Swapping interface residues in a nanobody against a RelE/StbE toxin

The target was a bacterial RelE/StbE replicon stabilization toxin: MTYSLKFHPDALEEWGNLPEPVKNYFKNKLEQRLENPHTPKSRLSGGYNLYKIKRMRPAFRLTYHVNDTELIVTALSVGKRDGEVYKEMLKRLNNN

The starting binder was a 123-residue nanobody: DVQLVESGGGLVQPGGSLRLSCAASGFTSGEYDLSWFRQAPGKEREFIGAINLVIEYKYYADSEKGRFTISRDNSKNTLYLQMNSLRPEDTAVYYCAAERQGYNPYKSSTIYWGQGTLVTVSS

In silico complex, binder last:
């Protein structure tokens, strides 16, 4: 199954502000995840098909949602702080 | 203004190859995803494949796996479609399209279309 990748508008802005090494890290990780977006150890709670990708040094997080009907992975938030990244992810998940 | 101009269409024999080009302008790199579609006579427009320009990730419709390859000139906004092992059923008008990156995928989005380039696969 091949998934398309979309960025929520606010996540795209956050992406644009990332240092280049952090962008390269998440680019590589997203390419891997798009081949198999359902990664159990990265799944966030709540049954929403929500996942995270972590970078440790320096610490950054990227969150995404998987829509299996449309075959879309949507990057919802990216940033340094776990709590803020998670809060923004939830807010954006239902931003229609 | 976003503008997309396809070229490279023409007549080709079955089993042959053809490379289409799409010159894209009017936007900043990374602002849009670029894609290829086709429309055969009497059929609906069909997705072939796309490239996400934020991370340069390529993906294809399952029906086109293995024969068609998307590529991009890293220095320019030019998208390519390499078509191999062409068959008469590949005869169609081929379109380049751009869809704005950063738009909510759960809402209607604006898609910009090129004028298309005709590919005819016949003996």
């Amino acid at each position: 199954m091949t998934y398309s990748l979309k960025f929520h508008p606010d996540a795209l802005e956050e992406w644009g502000n990332l240092p280049e090494p952090v962008k390269n890290y998440f680019k590589n990780k997203l390419e891997q995840r798009l081949e198999n977006p359902h990664t159990p150890k990265s799944r966030l709670s709540g049954g929403y098909n929500l996942y995270k990708i972590k970078r440790m040094r320096p610490a950054f997080r990227l969150t995404y949602h998987v829509n299996d009907t449309e075959l879309i992975v949507t990057a919802l938030s990216v940033g340094k702080r776990d709590g803020e990244v998670y809060k923004e992810m939830l807010k954006r998940l239902n931003n229609n | 203004d976003v503008q997309l101009v396809e070229s490279g269409g023409g007549l080709v024999q079955p089993g042959g190859s053809l490379r289409l080009s799409c010159a894209a302008s009017g936007f900043t790199s990374g602002e849009y995803d670029l894609s290829w579609f086709r429309q055969a006579p009497g059929k609906e427009r069909e997705f072939i494949g796309a490239i996400n320009l934020v991370i340069e990730y390529k993906y294809y419709a399952d029906s086109e796996k293995g024969r068609f390859t998307i590529s991009r000139d890293n220095s320019k906004n030019t998208l390519y479609l390499q078509m191999n092992s062409l068959r008469p059923e590949d005869t169609a008008v081929y379109y380049c399209a751009a869809e704005r990156q950063g738009y909510n995928p759960y809402k209607s989005s604006t898609i910009y279309w090129g004028q298309g380039t005709l590919v005819t696969v016949s003996s």

Residues are numbered sequentially along each chain, not by an antibody scheme. The site centred on the target strand from S4 to F7 and the helical surface beside it. The binder's CDR2 loop set V54, I55 and Y57 against a largely hydrophobic patch that included target L5, F7, L12, W15, L30 and L34. Binder D33 in CDR1 and E99 in CDR3 formed salt bridges with target K6, and CDR3 also reached target F7 and the C-terminal N96.

All structures were computed, and each effect came from comparing predicted interfaces, not from measurement. Each trial made one or more swaps in the template, meaning the best design so far.

Trial 1 made the swaps N52Q/P105R. Binder N52 in CDR2 had rested against target L5 and hydrogen-bonded to its backbone, while P105 in CDR3 had only grazed target T74. The pair was predicted to be harmless but no gain, so the template stayed. Q52 kept both L5 contacts, and R105 brushed target H65, L93 and N94. The pose shifted, bringing binder Y103 against target H8 and P9 but breaking the E99 salt bridge and binder Q101's hydrogen bond to target F7. These changes may have cancelled out.

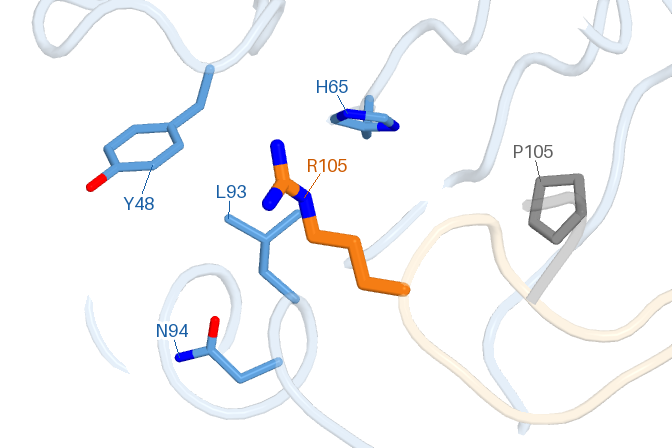
P105R near target Y48, H65, L93 and N94, with the old binder laid onto the new pose, the old side chain gray, the new one orange and target residues blue. In every panel, a dashed line is a polar contact in that particular model; the text follows the consensus of the predictions, so the two can differ.

Trial 2 introduced Q101V/G102D in CDR3. Q101 had leaned on target F7 and hydrogen-bonded to its backbone, and G102 had lightly touched target F7, H8 and P9. This design was expected to be a stronger binder and became the template. Binder V101 and Y103 now both made backbone-to-backbone hydrogen bonds with target F7, and D102 lay against target P9. Valine favors an extended backbone and may have helped the loop pair with the target strand, though neither swap was tested alone.

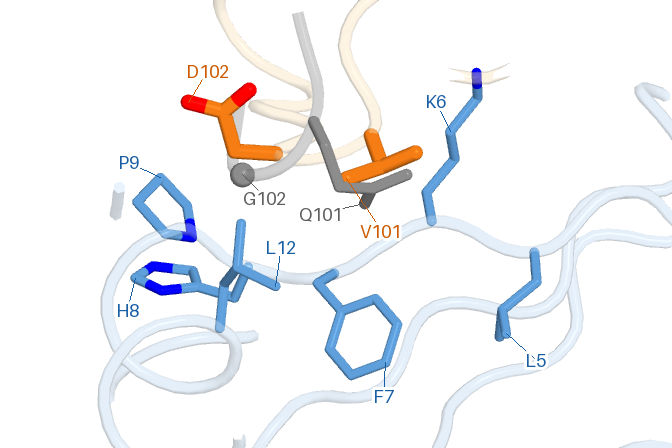
Q101V/G102D beside target L5, K6, F7, H8, P9 and L12.

Trial 3 reversed a charge in CDR2 with E56K, where the glutamate had made only glancing contact with target E31. The swap was predicted to be very harmful and was dropped. The binder could no longer be placed reliably on the target. Repulsion from nearby target K27 was a plausible cause, since the faint original contact explained little.

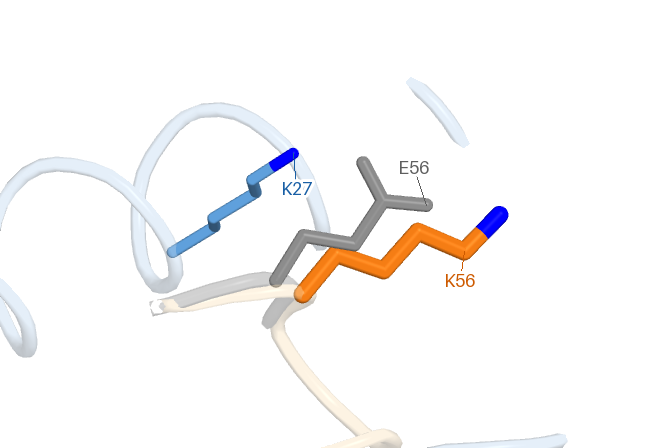
E56K shown with target K27.

Trial 4 tested N104S, at a CDR3 asparagine that by then sat against target N96. It was predicted to be harmless, with no advantage, and was not kept. Serine made no lasting contact with the target, which suggested that the asparagine's contact had been worth little.

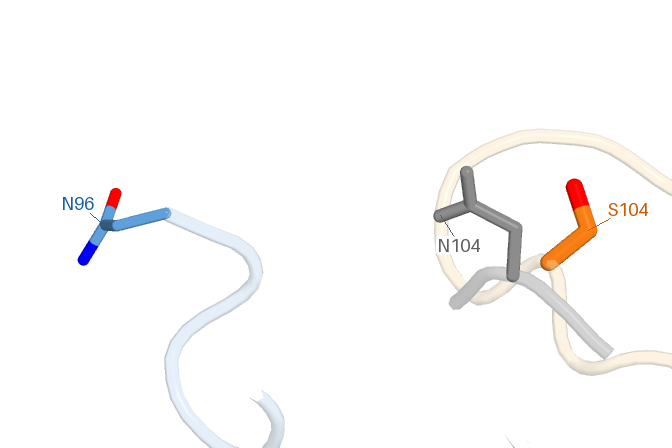
N104S shown with target N96.

Trial 5 applied D102L to the CDR3 aspartate lying against target P9. The swap was predicted to be helpful and entered the template. Leucine kept the P9 contact and also reached target L12. Both are nonpolar, so leucine probably suited them better than a carboxylate, which is costly to pull away from water.

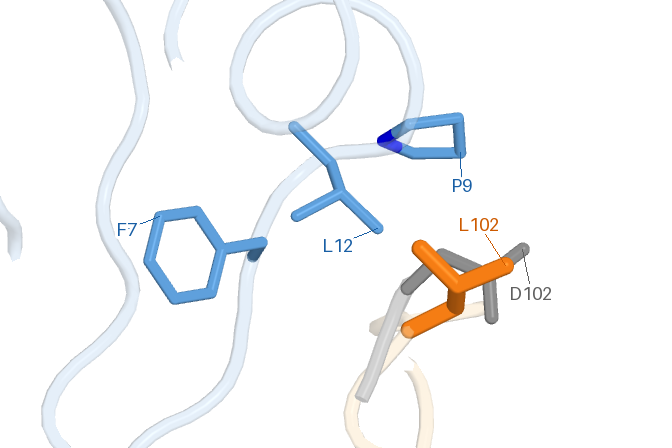
D102L beside target F7, P9 and L12.

Trial 6 combined D33E/Y106D. In this template, D33 in CDR1 only skimmed target S4, and Y106 in CDR3 rested on target N96. Predicted binding was about the same, and the template was retained. Neither new residue held a steady contact, and binder N52 stopped packing against target L5. Once again, a contact with the target's C-terminus seemed dispensable.

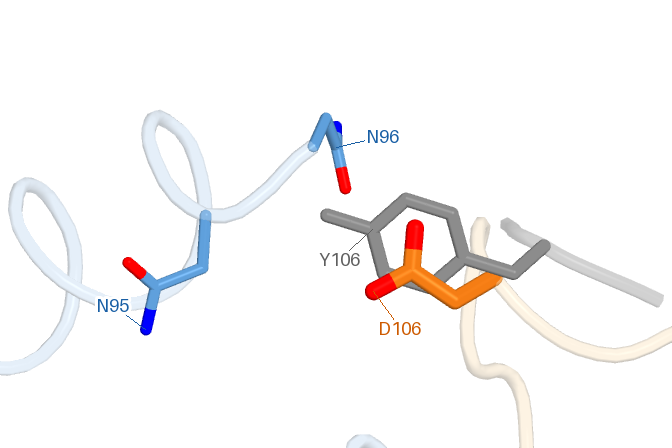
Y106D near target N95 and N96.

Trial 7 placed S108P at a CDR3 position with no persistent target contact. The proline was predicted to be harmless, but it offered no benefit and was left out. It also stayed clear of the target, although binder E31 in CDR1 gained contact with target L12. The loop apparently tolerated a more restricted backbone here.

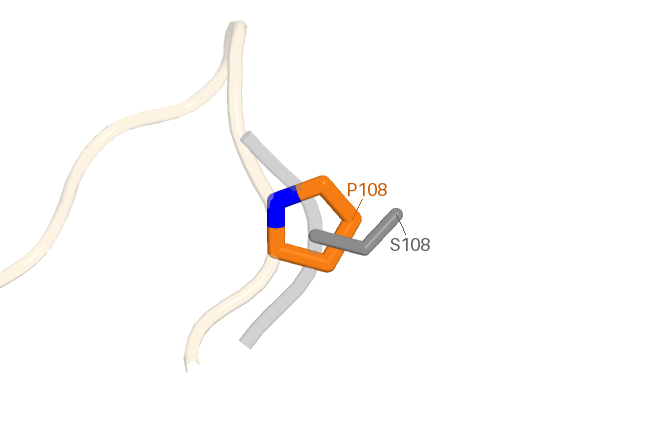
S108P, with no target residue close enough to draw.

Trial 8 made E99D/V101E in CDR3. E99 had formed the salt bridge with target K6, and V101 had paired with the backbone of target F7. The result was expected to be a much weaker binder and was discarded. No dependable pose emerged. The shorter aspartate may have fallen short of K6, or glutamate at 101 may have upset the strand pairing by bringing charge near a nonpolar surface. The trial could not separate these possibilities.

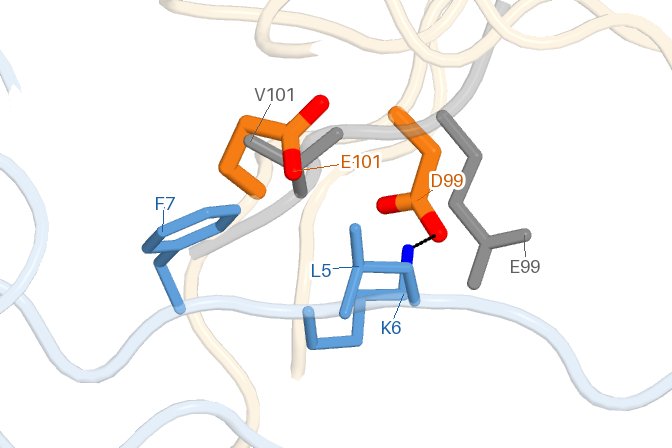
E99D/V101E beside target L5, K6 and F7.

Trial 9 tried K58I, at a CDR2 lysine that had no regular contact with the target. The swap was predicted to be harmless and no more, leaving the template unchanged. Isoleucine did not engage the target either, so its hydrophobic side chain presumably had nothing there to cover.

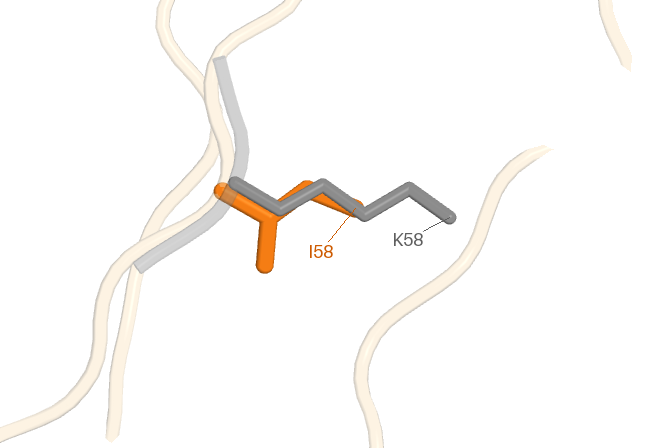
K58I, with no target residue within drawing distance.

Trial 10 introduced L102W in CDR3, where leucine had lain against target P9 and L12. Tryptophan was predicted to be very harmful, and the template kept leucine. The ring still touched both residues, but binder Y103 lost its packing against target T74. Together with trial 5, this suggested a position that favored a nonpolar side chain of moderate size, with a bulkier one disturbing its neighbor.

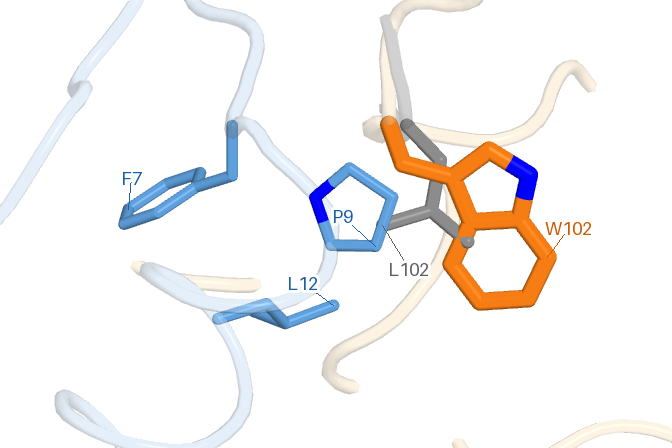
L102W beside target F7, P9 and L12.

Trial 11 changed two CDR2 tyrosines with Y57E/Y59F. Y57 had packed against target E31 and L34 and hydrogen-bonded to target E35, while Y59 had rested on target T2. A far weaker binder was expected, and neither swap was kept. The complex had no reliable pose. Replacing an aromatic ring with a negative charge beside two target glutamates was a likely cause, although Y59F could have contributed.

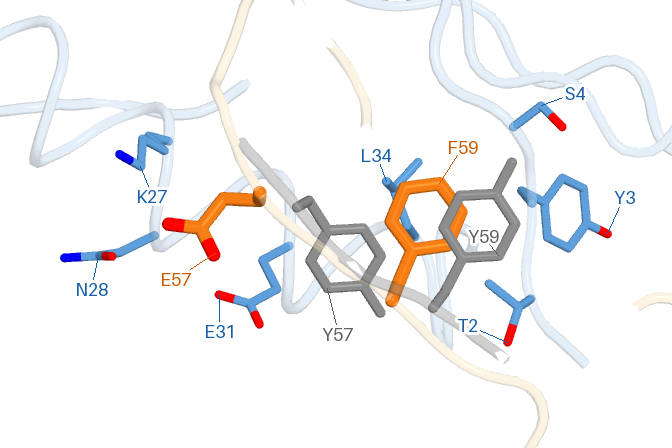
Y57E/Y59F among target residues including T2, S4, K27, E31 and L34.

Trial 12 paired V54L/Y59F in CDR2. V54 had nestled against target F7, L12 and W15, and Y59 against target T2. The pair was predicted to be harmful and was set aside. L54 kept valine's partners, F59 added target S4, and binder E31 met target L12, but binder N52 lost its packing on target L5. Leucine may have crowded a snug site, or the tyrosine hydroxyl may have mattered. Either way, added contacts did not ensure a better fit.

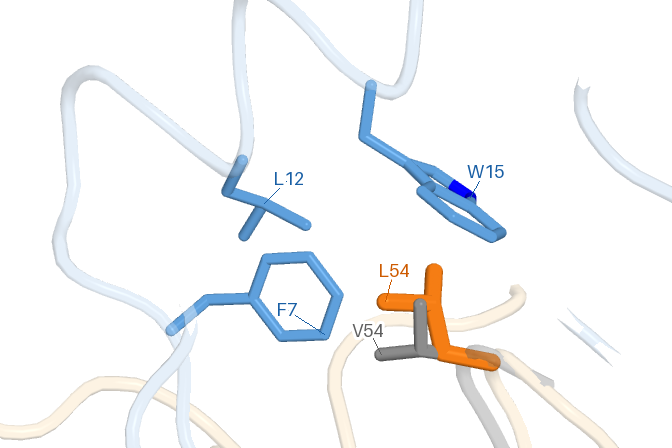
V54L beside target F7, L12 and W15.

Trial 13 made I55V in CDR2, where isoleucine had touched target L5, W15, K27 and L30. This variant was expected to be a weaker binder, so isoleucine stayed. Valine, one carbon smaller, kept the other contacts but no longer reached L30, probably leaving part of the hydrophobic patch unfilled.

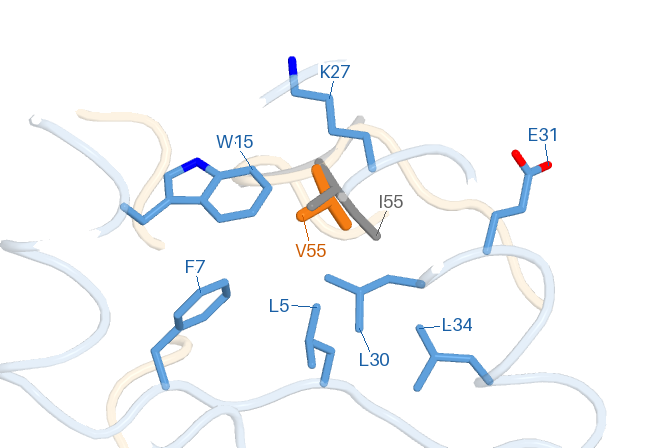
I55V among target residues including L5, W15, K27 and L30.

Trial 14 tested E56Y/Y57F in CDR2. E56 had just brushed target K27, while Y57 had lain on target E31 and L34 and hydrogen-bonded to target E35. Together the swaps were predicted to be very harmful, and the template stood. Y56 still grazed K27. F57 kept the packing and added target T2 but lacked the hydroxyl for the E35 bond, and binder L102 lost contact with target P9. The missing bond, the loss of negative charge near K27, or both could have been responsible.

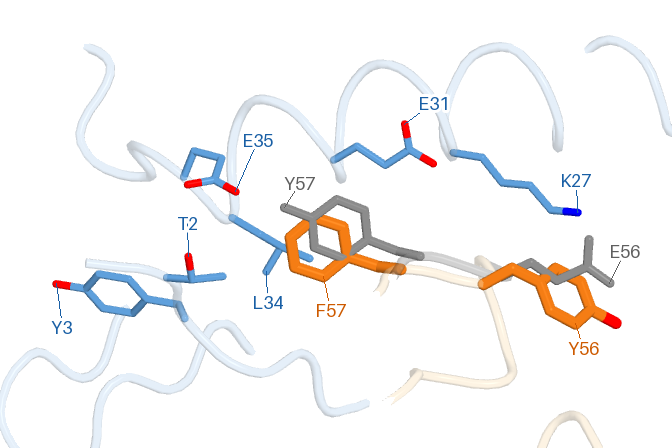
E56Y/Y57F near target T2, Y3, K27, E31, L34 and E35.

Trial 15 applied P105Q to the CDR3 proline, which in this template rested on target N96. It was predicted to be harmless without being helpful and was not carried forward. Glutamine kept that contact and added a hydrogen bond to N96, while binder E31 touched target L12. A bond to a probably mobile chain end may have done little more than replace one to water.

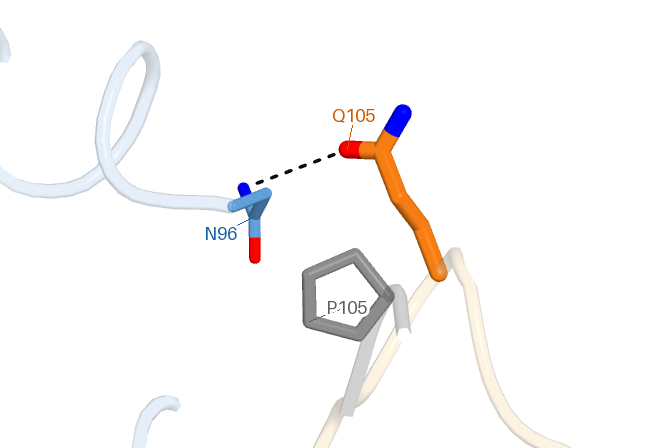
P105Q shown with target N96.

Trial 16 made R100S in CDR3, where arginine had hydrogen-bonded through its backbone to target K6. The swap was predicted to be helpful and joined the template. Serine made the same backbone bond, so the contacts did not explain the gain. Removing a long, positive side chain from the neighborhood of K6 was one possible reason.

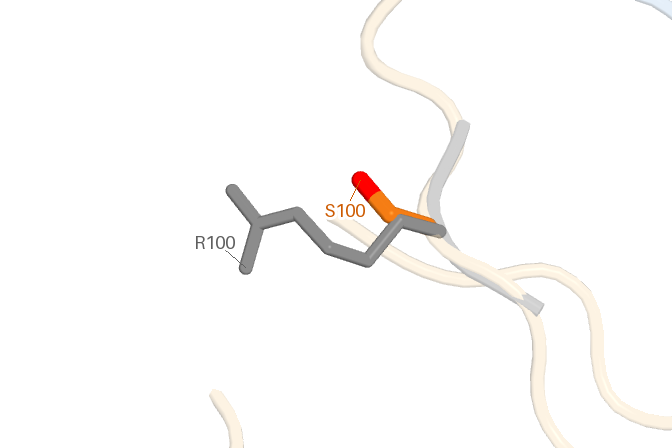
R100S, with no target residue near enough to be drawn.

Trial 17 combined D33E/K58I. D33 in CDR1 had lightly touched target S4 and L5, and K58 in CDR2 had made no stable contact. The design was expected to be a stronger binder and became the template. E33 only skimmed S4 and I58 still had no steady partner, so the contacts gave no clear reason. Both swaps had appeared in neutral trials on an earlier template, and neither could be given the credit alone.

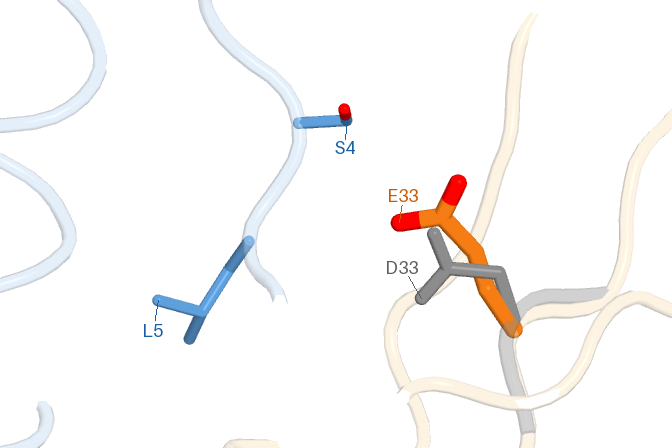
D33E near target S4 and L5.

The best design overall carried D33E/K58I/R100S/Q101V/G102L, with position 102 having passed through aspartate. It had a confidently modelled interface and was expected to be a much stronger binder than the starting nanobody.

Its sequence was: DVQLVESGGGLVQPGGSLRLSCAASGFTSGEYELSWFRQAPGKEREFIGAINLVIEYIYYADSEKGRFTISRDNSKNTLYLQMNSLRPEDTAVYYCAAESVLYNPYKSSTIYWGQGTLVTVSS

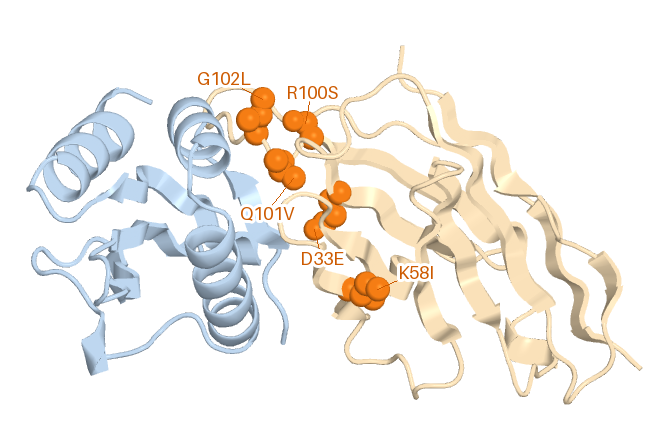
The whole final complex, with the target pale blue, the binder pale orange and side chains that differ from the start as orange spheres.

Against this target, the predictions favored a closely fitted CDR2. They preferred valine at binder position 54 against target F7, L12 and W15, and isoleucine at 55, long enough to reach target L30. They also favored glutamate at 56, which formed a salt bridge with target K27 in the final design, and tyrosine at 57, offering a ring to target L34 and a hydroxyl to target E35. Binder N52 and Y59 flanked this patch, meeting the target's L5 backbone and T2 respectively. The preferences at 54 and 57 rested on paired swaps and were less certain.

In CDR3, the predictions favored backbone pairing with target F7 through binder V101 and Y103, supported by glutamate at 99 for target K6, a small serine over arginine at 100, and a medium-sized hydrophobic residue at 102 for target P9 and L12. Contacts with target N96 seemed to matter little. The changes to avoid were positive charge at binder position 56, a shorter side chain at 55 and a bulky ring at 102, and, on the evidence of paired swaps, a larger residue at 54, a shorter acid at 99, loss of the hydroxyl at 57, and negative charge at 57 or 101.